Engineer: The target is a pyridoxamine 5'-phosphate oxidase-like protein from Actinomycetospora.

Target sequence: MSAVEHAVVDQLGTAEARALLMTAEFGRLAFIDGHGPTVEPFAFALEDTAEDTAIVIAVGTGSGARAAVGQTVAFEVDEIDPVRRTGWSVVAVGTLHGAPATVTARPEPWPDPDGELVLLRLPAERLTGRRLRRETRRAGRR

Starting binder sequence: NILRKLGVTLDDFEAIADGESMDDFIDRAFRNADPSLDTPENRRRLRAALEKAVGILEEGRRQ

Co-folded model of the target and the binder:
């Protein structure tokens, strides 16, 4: 057993953040509604074009996110393993749009969705992220 | 999402970008997973996803 492991926080490059988004299915949209800032979870898929990454979410009739089309919003995705003390968080920021009818990146729906779903599209105009990893505090490095 | 079902991580993408055989990785991933996941369709999906993710990382390294 090594003497001690500890957490190290790195900033992710854009390529790393894009690759991590490919491994996830759910995230959280932060937007403004009639009561101020709010956050809702959504299943998402990535629209993978040659130069762009966009988040596509499926939004039900009960969500205020439909009215947030045209806002600058944030979509956060993370994966945290508290046992291993590893994880990452990625945030995409951009203007929320309605998805075109021809969109092919479709999120897997929530189990038992509440009827009609609308697809919204968020181009990742800014993509940032952080990674929590473990580093052994060397059994011999001192 | 086949990447998630197989627990593929950023380290895995980086290892392939650094020269690990993609075919060897795919075989290992399905060997270590629920056998019901190992289907021709899921193998195609995994390969396509790996090519995309590794390509993104390789392009990022050139810049």

Analyst: Every structure and outcome here is a model's prediction, with no binding measurements behind it.

Engineer: With the starting binder as the baseline, what does p.Glu14Met/p.Gly60Ile do in round 1?

Analyst: The binder's Glu14 sits near the like charge of target Glu16, and its Gly60 grazes target Ala15. The modelled interface deteriorates sharply, and the binder cannot be placed with confidence. Isoleucine may be too bulky for glycine's place, but the two mutations cannot be judged separately.

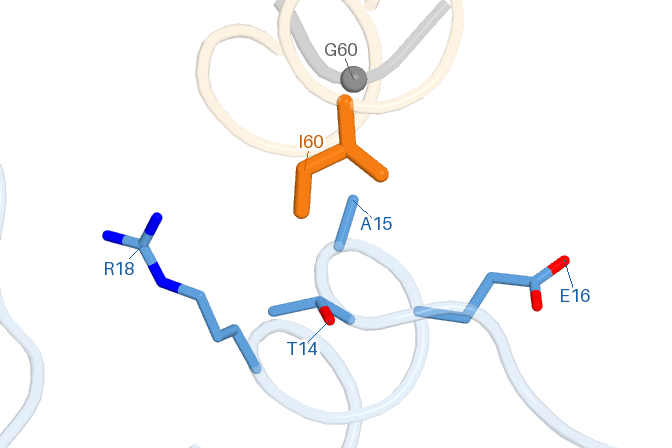
Binder p.Gly60Ile is overlaid on the earlier pose, with the old residue gray, the new one orange and target Thr14, Ala15, Glu16 and Arg18 blue. In every panel, a dashed line is a polar contact in that particular model; the discussion ignores those that don't recur across predictions.

Engineer: Round 2 is p.Lys52Thr, in the binder's fourth helix.

Analyst: Lys52 lies against target Met22 and Asp48. This is a predicted loss. Threonine keeps the Met22 contact but no longer reaches Asp48, and its short, branched side chain may cover the methionine less well.

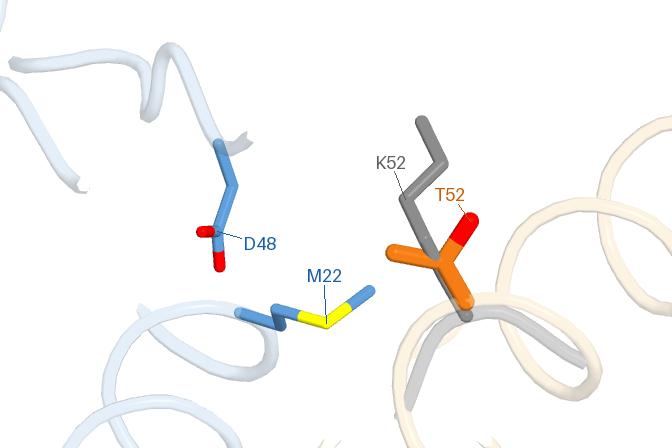
Binder p.Lys52Thr is shown with target Met22 and Asp48.

Engineer: What about p.Phe13Tyr, in the second helix?

Analyst: Phe13 rests on target Ala19 and Thr23. The variant is far inferior by the score. Tyrosine keeps both contacts and adds a hydrogen bond to the Ala19 backbone, so the contacts do not explain the result. Perhaps burying the hydroxyl costs more than that bond returns.

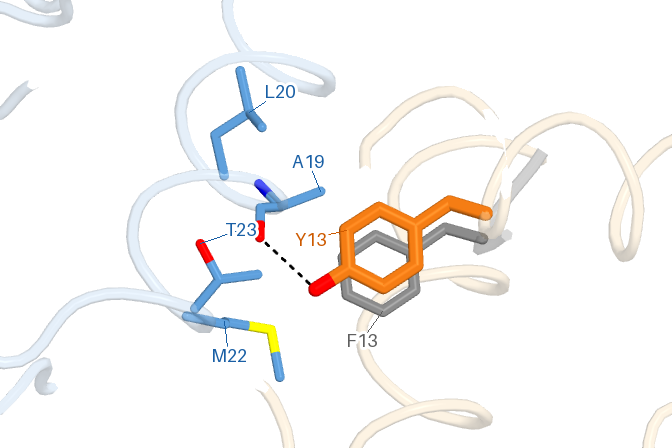
Binder p.Phe13Tyr appears beside target Ala19, Leu20, Met22 and Thr23.

Engineer: Round 4 brings p.Asp11Ser/p.Ala49His.

Analyst: Asp11, in the second helix, forms a salt bridge with target Arg131, while Ala49, in the fourth, brushes target Met22. By the model, this binder is much less likely to bind, and it has no reliable pose. Serine lacks the charge for a salt bridge, which is a plausible cause, though histidine may contribute.

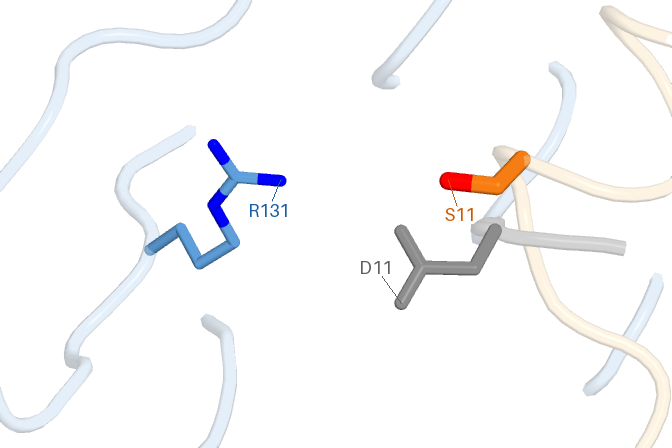
Binder p.Asp11Ser is drawn with target Arg131.

Engineer: How does p.Asn1Lys/p.Ala53Val fare?

Analyst: The binder's N-terminal Asn1 hydrogen-bonds to the backbone of target Met22 and Ala24. It also lies against target Glu25, bonding to it through its own backbone. Ala53 sits on target Met22. The predicted loss is large, with no dependable placement. Lysine may not reproduce asparagine's bonding geometry, or valine may crowd the methionine.

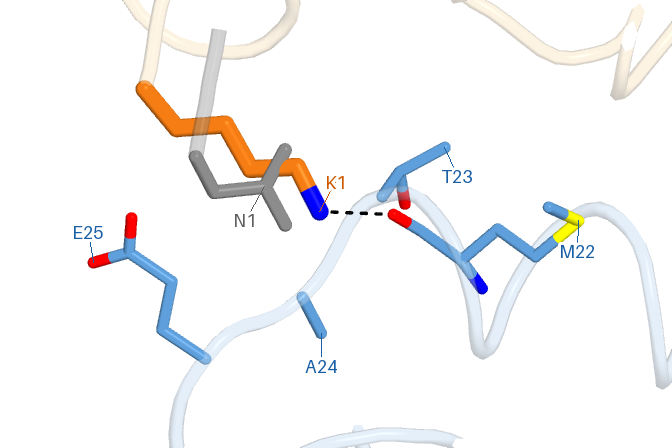
Binder p.Asn1Lys is shown with target Met22, Thr23, Ala24 and Glu25.

Engineer: Round 6 is p.Ala17Tyr/p.Lys52Ser.

Analyst: Ala17, in the second helix, has no consistent target contact, whereas Lys52 meets target Met22 and Asp48. The modelled interface deteriorates badly, leaving the pose uncertain. I suspect the loss of lysine's packing, although this pair alone cannot establish that.

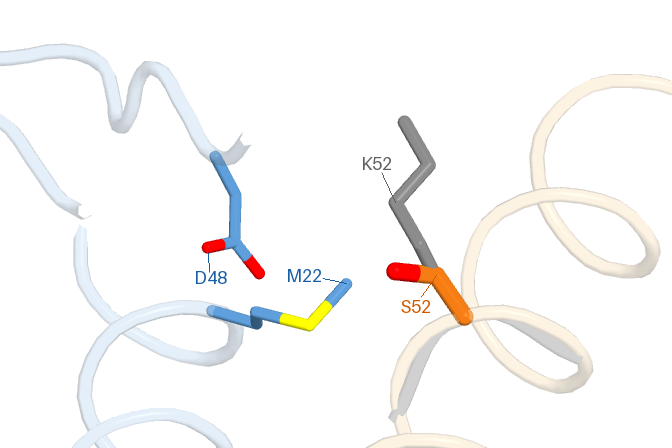
Binder p.Lys52Ser appears with target Met22 and Asp48.

Engineer: And p.Leu10Gln?

Analyst: Leu10, in the second helix, nestles against target Glu16 and Leu20. By the score, the mutant is far inferior, and no trustworthy pose emerges. Glutamine is similar in size but polar, which suggests that this position depends on hydrophobic contact with the target's leucine.

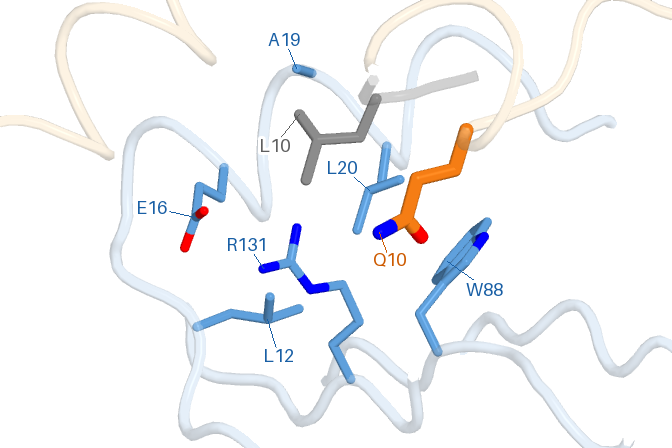
Binder p.Leu10Gln is shown among target Leu12, Glu16, Ala19, Leu20, Trp88 and Arg131.

Engineer: What happens in round 8, with p.Asn1Met/p.Ile56Trp?

Analyst: Asn1 has its hydrogen bonds to target Met22, Ala24 and Glu25, and Ile56, in the fourth helix, leans on target Ala15 and Arg18. The result is a predicted loss.

Binder Met1 lies along target Met22 through Glu25 but keeps only the bond to Glu25. Trp56 retains isoleucine's partners and adds target Ala19 and Met22. Nearby, binder Ala53 switches from Met22 to Ala19, and binder Leu57 loses Ala19. The missing hydrogen bonds or the rearranged packing may outweigh the added contact.

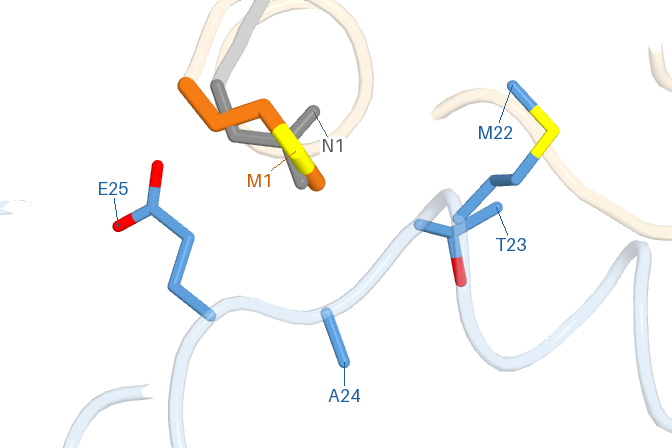
Binder p.Asn1Met is drawn beside target Met22, Thr23, Ala24 and Glu25.

Engineer: Round 9 has p.Lys52Ser by itself.

Analyst: This replaces the lysine lying on target Met22 and Asp48. The model makes the variant much less likely to bind and cannot settle on a placement. Serine alone is therefore enough for a loss like that in round 6, probably because it is too short to pack well here.

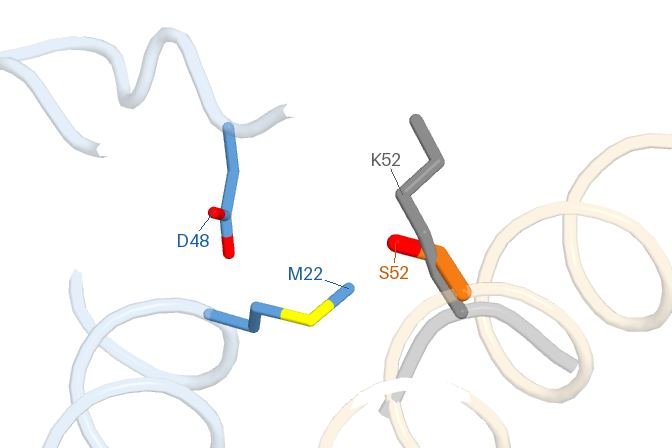
The single binder mutation p.Lys52Ser is shown with target Met22 and Asp48.

Engineer: What does p.Arg28Tyr/p.Lys52Ser give?

Analyst: Arg28, in the third helix, makes no lasting contact with the target, and Lys52 touches target Met22 and Asp48. It gives a large predicted loss. Tyr28 finds no steady partner either, and Ser52 only skims lysine's two partners, which fits the idea that serine lacks reach.

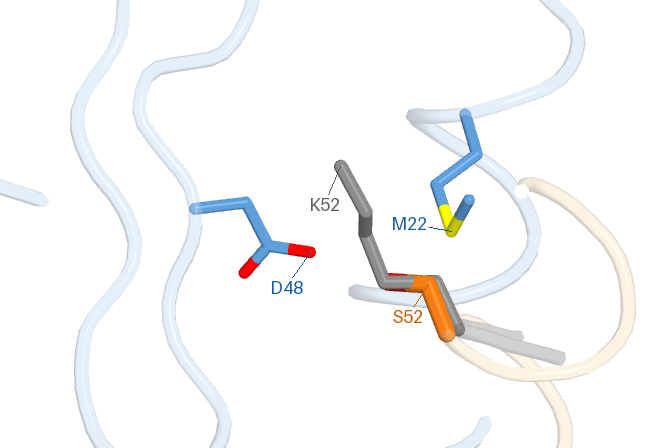
Binder p.Lys52Ser from round 10 appears beside target Met22 and Asp48.

Engineer: Round 11 is p.Val8Tyr.

Analyst: Val8, in the loop between the binder's first two helices, has only a glancing contact with target Thr23. The modelled interface deteriorates greatly. With no credible pose, contacts cannot say why, though a large ring might disturb how the loop positions those helices.

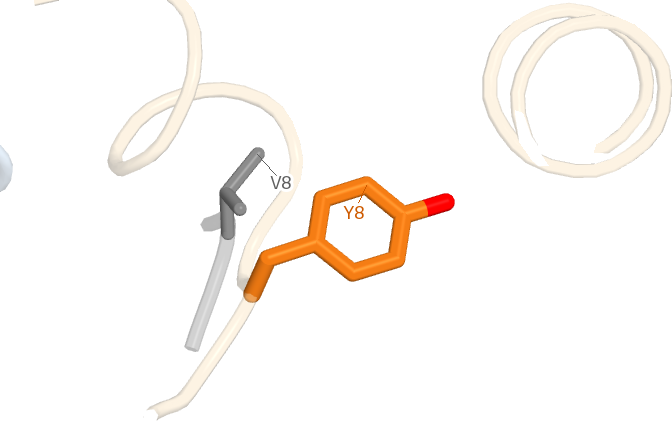
Binder p.Val8Tyr is shown with no target residue near enough to draw.

Engineer: How about p.Phe13Tyr/p.Ala49Met?

Analyst: Phe13 covers target Ala19 and Thr23, and Ala49 just reaches target Met22. This pair is far inferior by the score. Tyr13 again keeps its packing and bonds to the Ala19 backbone, while Met49 still only grazes Met22. Since tyrosine alone gives a large loss, it could account for this one.

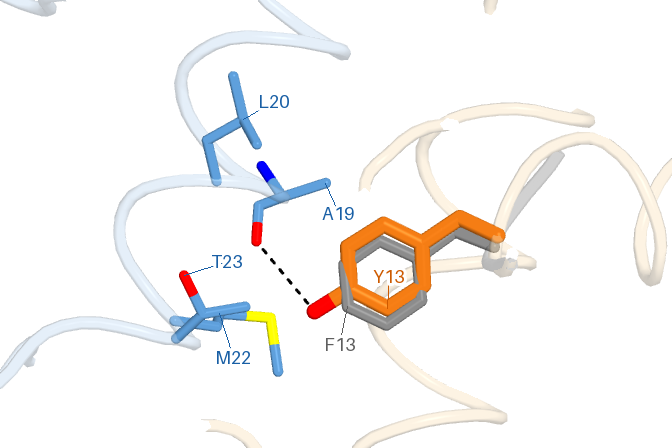
Binder p.Phe13Tyr from round 12 is drawn with target Ala19, Leu20, Met22 and Thr23.

Engineer: Round 13 brings p.Asn1Asp/p.Leu10Ala.

Analyst: Asn1 bonds to target Met22, Ala24 and Glu25, and Leu10 contacts target Glu16 and Leu20. Binding becomes much less likely, by the model, and the pose is unresolved. Aspartate cannot donate asparagine's side-chain hydrogen bonds and brings negative charge near Glu25, while alanine removes most of leucine's hydrophobic surface. Either could be responsible.

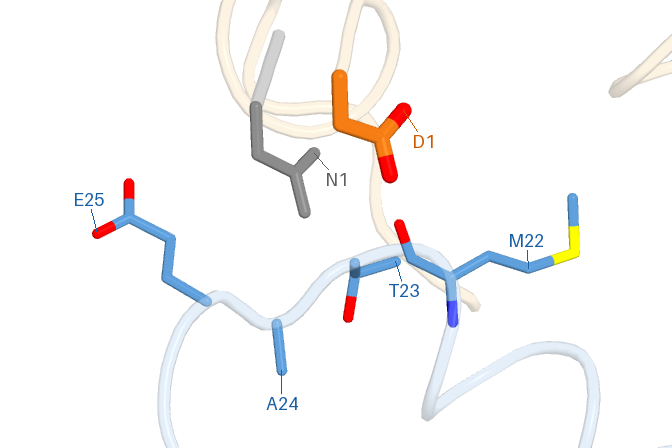
Binder p.Asn1Asp appears with target Met22, Thr23, Ala24 and Glu25.

Engineer: And p.Asn1Arg/p.Ala49Leu?

Analyst: Asn1 makes those same bonds around target Glu25, and Ala49 lightly touches target Met22. A large predicted loss follows, without a reliable pose. Arginine could in principle pair with Glu25, but may fit this stretch of backbone poorly. Leucine's share in the loss is unknown.

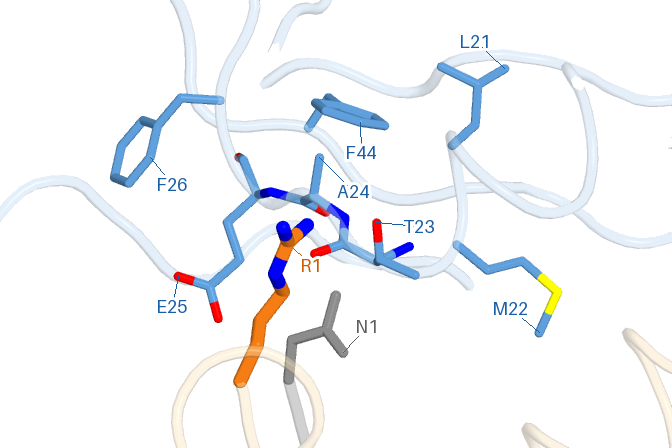
Binder p.Asn1Arg is overlaid on the earlier pose, with target Leu21 through Phe26 and Phe44.

Engineer: Round 15 is p.Leu3Phe/p.Lys52Ser.

Analyst: Leu3, in the first helix, sits against target Met22 and Thr23, and Lys52 against target Met22 and Asp48. The modelled interface deteriorates severely, and the binder's position is uncertain. Ser52 does that by itself, so we learn only that phenylalanine does not rescue it.

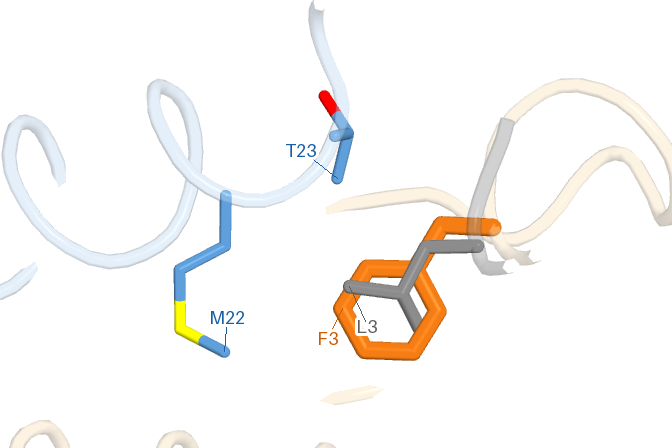
Binder p.Leu3Phe is overlaid on the earlier pose beside target Met22 and Thr23.

Engineer: What about p.Lys52Gln?

Analyst: The baseline is still the starting binder, with Lys52 on target Met22 and Asp48. This is a predicted gain, and the variant becomes the baseline. Gln52 keeps Met22 and gives up Asp48, and binder Arg4 loses its salt bridge to target Glu79, so the contacts alone do not explain the gain. Set beside threonine and serine, it suggests that a longer side chain matters here and that a positive charge is dispensable.

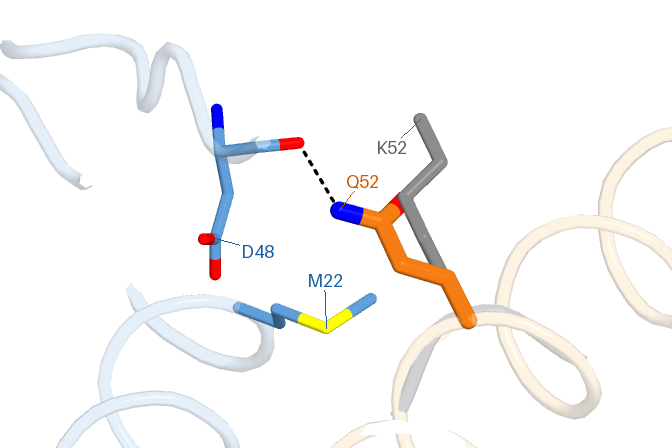
Binder p.Lys52Gln is shown with target Met22 and Asp48.

Engineer: Round 17 adds p.Glu14His/p.Ala49Asp to that baseline.

Analyst: Glu14 faces the negative charge of target Glu16, and Ala49 scarcely meets target Met22. The modelled interface improves, so both mutations join Gln52 in the baseline. His14 rests against Glu16 and hydrogen-bonds to it, and Asp49 packs against Met22, although binder Leu57 loses target Ala19. Replacing repulsion with a hydrogen bond is a plausible reason, but neither mutation can take the credit alone.

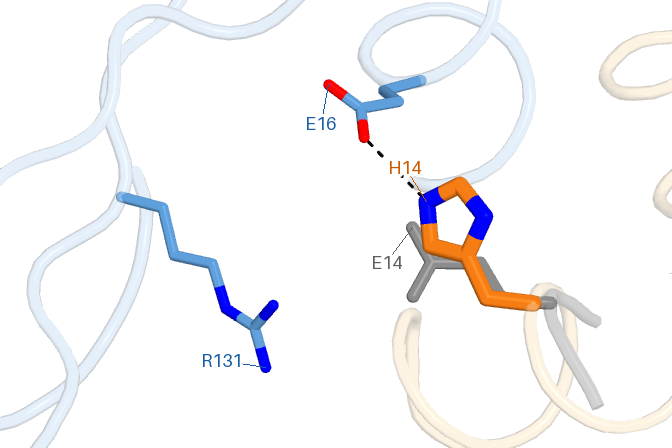
Binder p.Glu14His appears with target Glu16 and Arg131.

Engineer: What does p.His14Tyr do?

Analyst: His14 has its packing and hydrogen bond with target Glu16. The variant is about level by the score, so the baseline keeps histidine. Tyr14 makes the same interactions, and binder Leu57 regains target Ala19. Either ring, with its hydrogen-bond donor, seems to suit the glutamate.

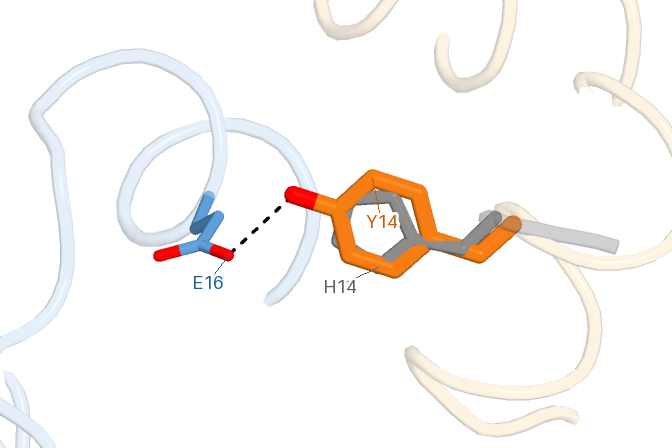
Binder p.His14Tyr is drawn with target Glu16.

Engineer: Round 19 is p.Arg4Trp, in the first helix.

Analyst: In the baseline, Arg4 lies against target Glu25. By the model, the mutant is less likely to bind. Trp4 loses that contact and only brushes target Thr23 and Glu79. A flexible, positive side chain probably suits this acidic patch better than a rigid, neutral ring.

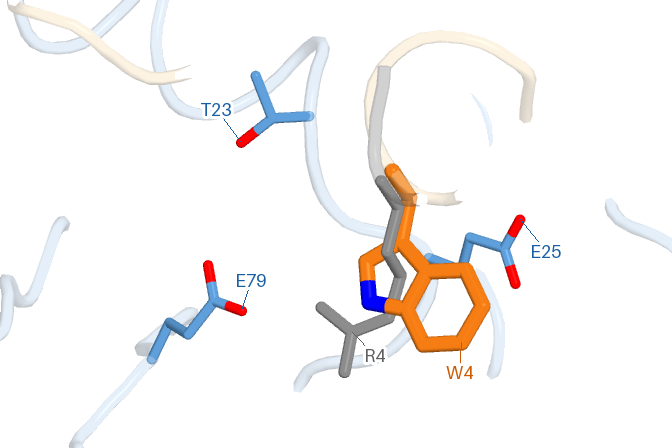
Binder p.Arg4Trp is shown with target Thr23, Glu25 and Glu79.

Engineer: Which design is best overall?

Analyst: The one carrying p.Glu14His/p.Ala49Asp/p.Lys52Gln. It is far superior to the start by the score, and its interface is predicted with confidence.

Final binder sequence: NILRKLGVTLDDFHAIADGESMDDFIDRAFRNADPSLDTPENRRRLRADLEQAVGILEEGRRQ

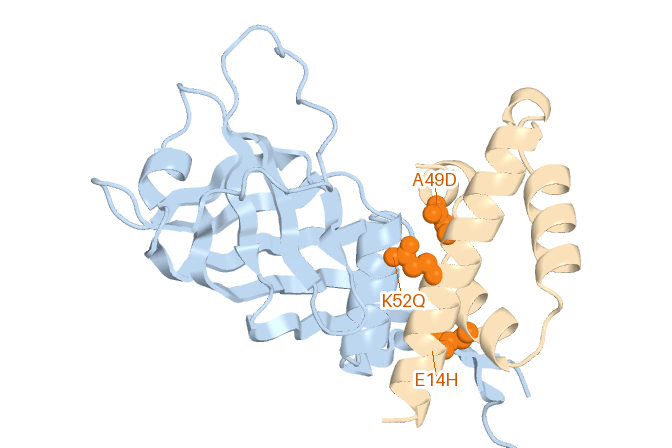
The whole final complex has the target in pale blue and the binder in pale orange, with side chains that differ from the start as orange spheres.

Engineer: So what does this target want from a binder?

Analyst: The predictions favor hydrophobic packing along the target helix from Ala15 to Thr23. Binder Leu3, Leu10, Phe13, Ile56 and Leu57 supply it, while binder Asp49, Gln52 and Ala53 gather around target Met22. Position 52 appears to need length, with glutamine the best of those tried.

Around that core, they favor matched polar groups: histidine or tyrosine at binder position 14 for target Glu16, and Arg4 beside target Glu25. They also support keeping binder Asp11 for its salt bridge to target Arg131, and binder Asn1 for its bond to the target's Met22 backbone, though these two are only ever changed alongside other mutations.

The predictions argue against glutamine at binder position 10, tyrosine at 8 or 13, tryptophan at 4, and serine or threonine at 52. Extra contacts alone are a poor guide, since a variant can gain a hydrogen bond and still suffer a large predicted loss.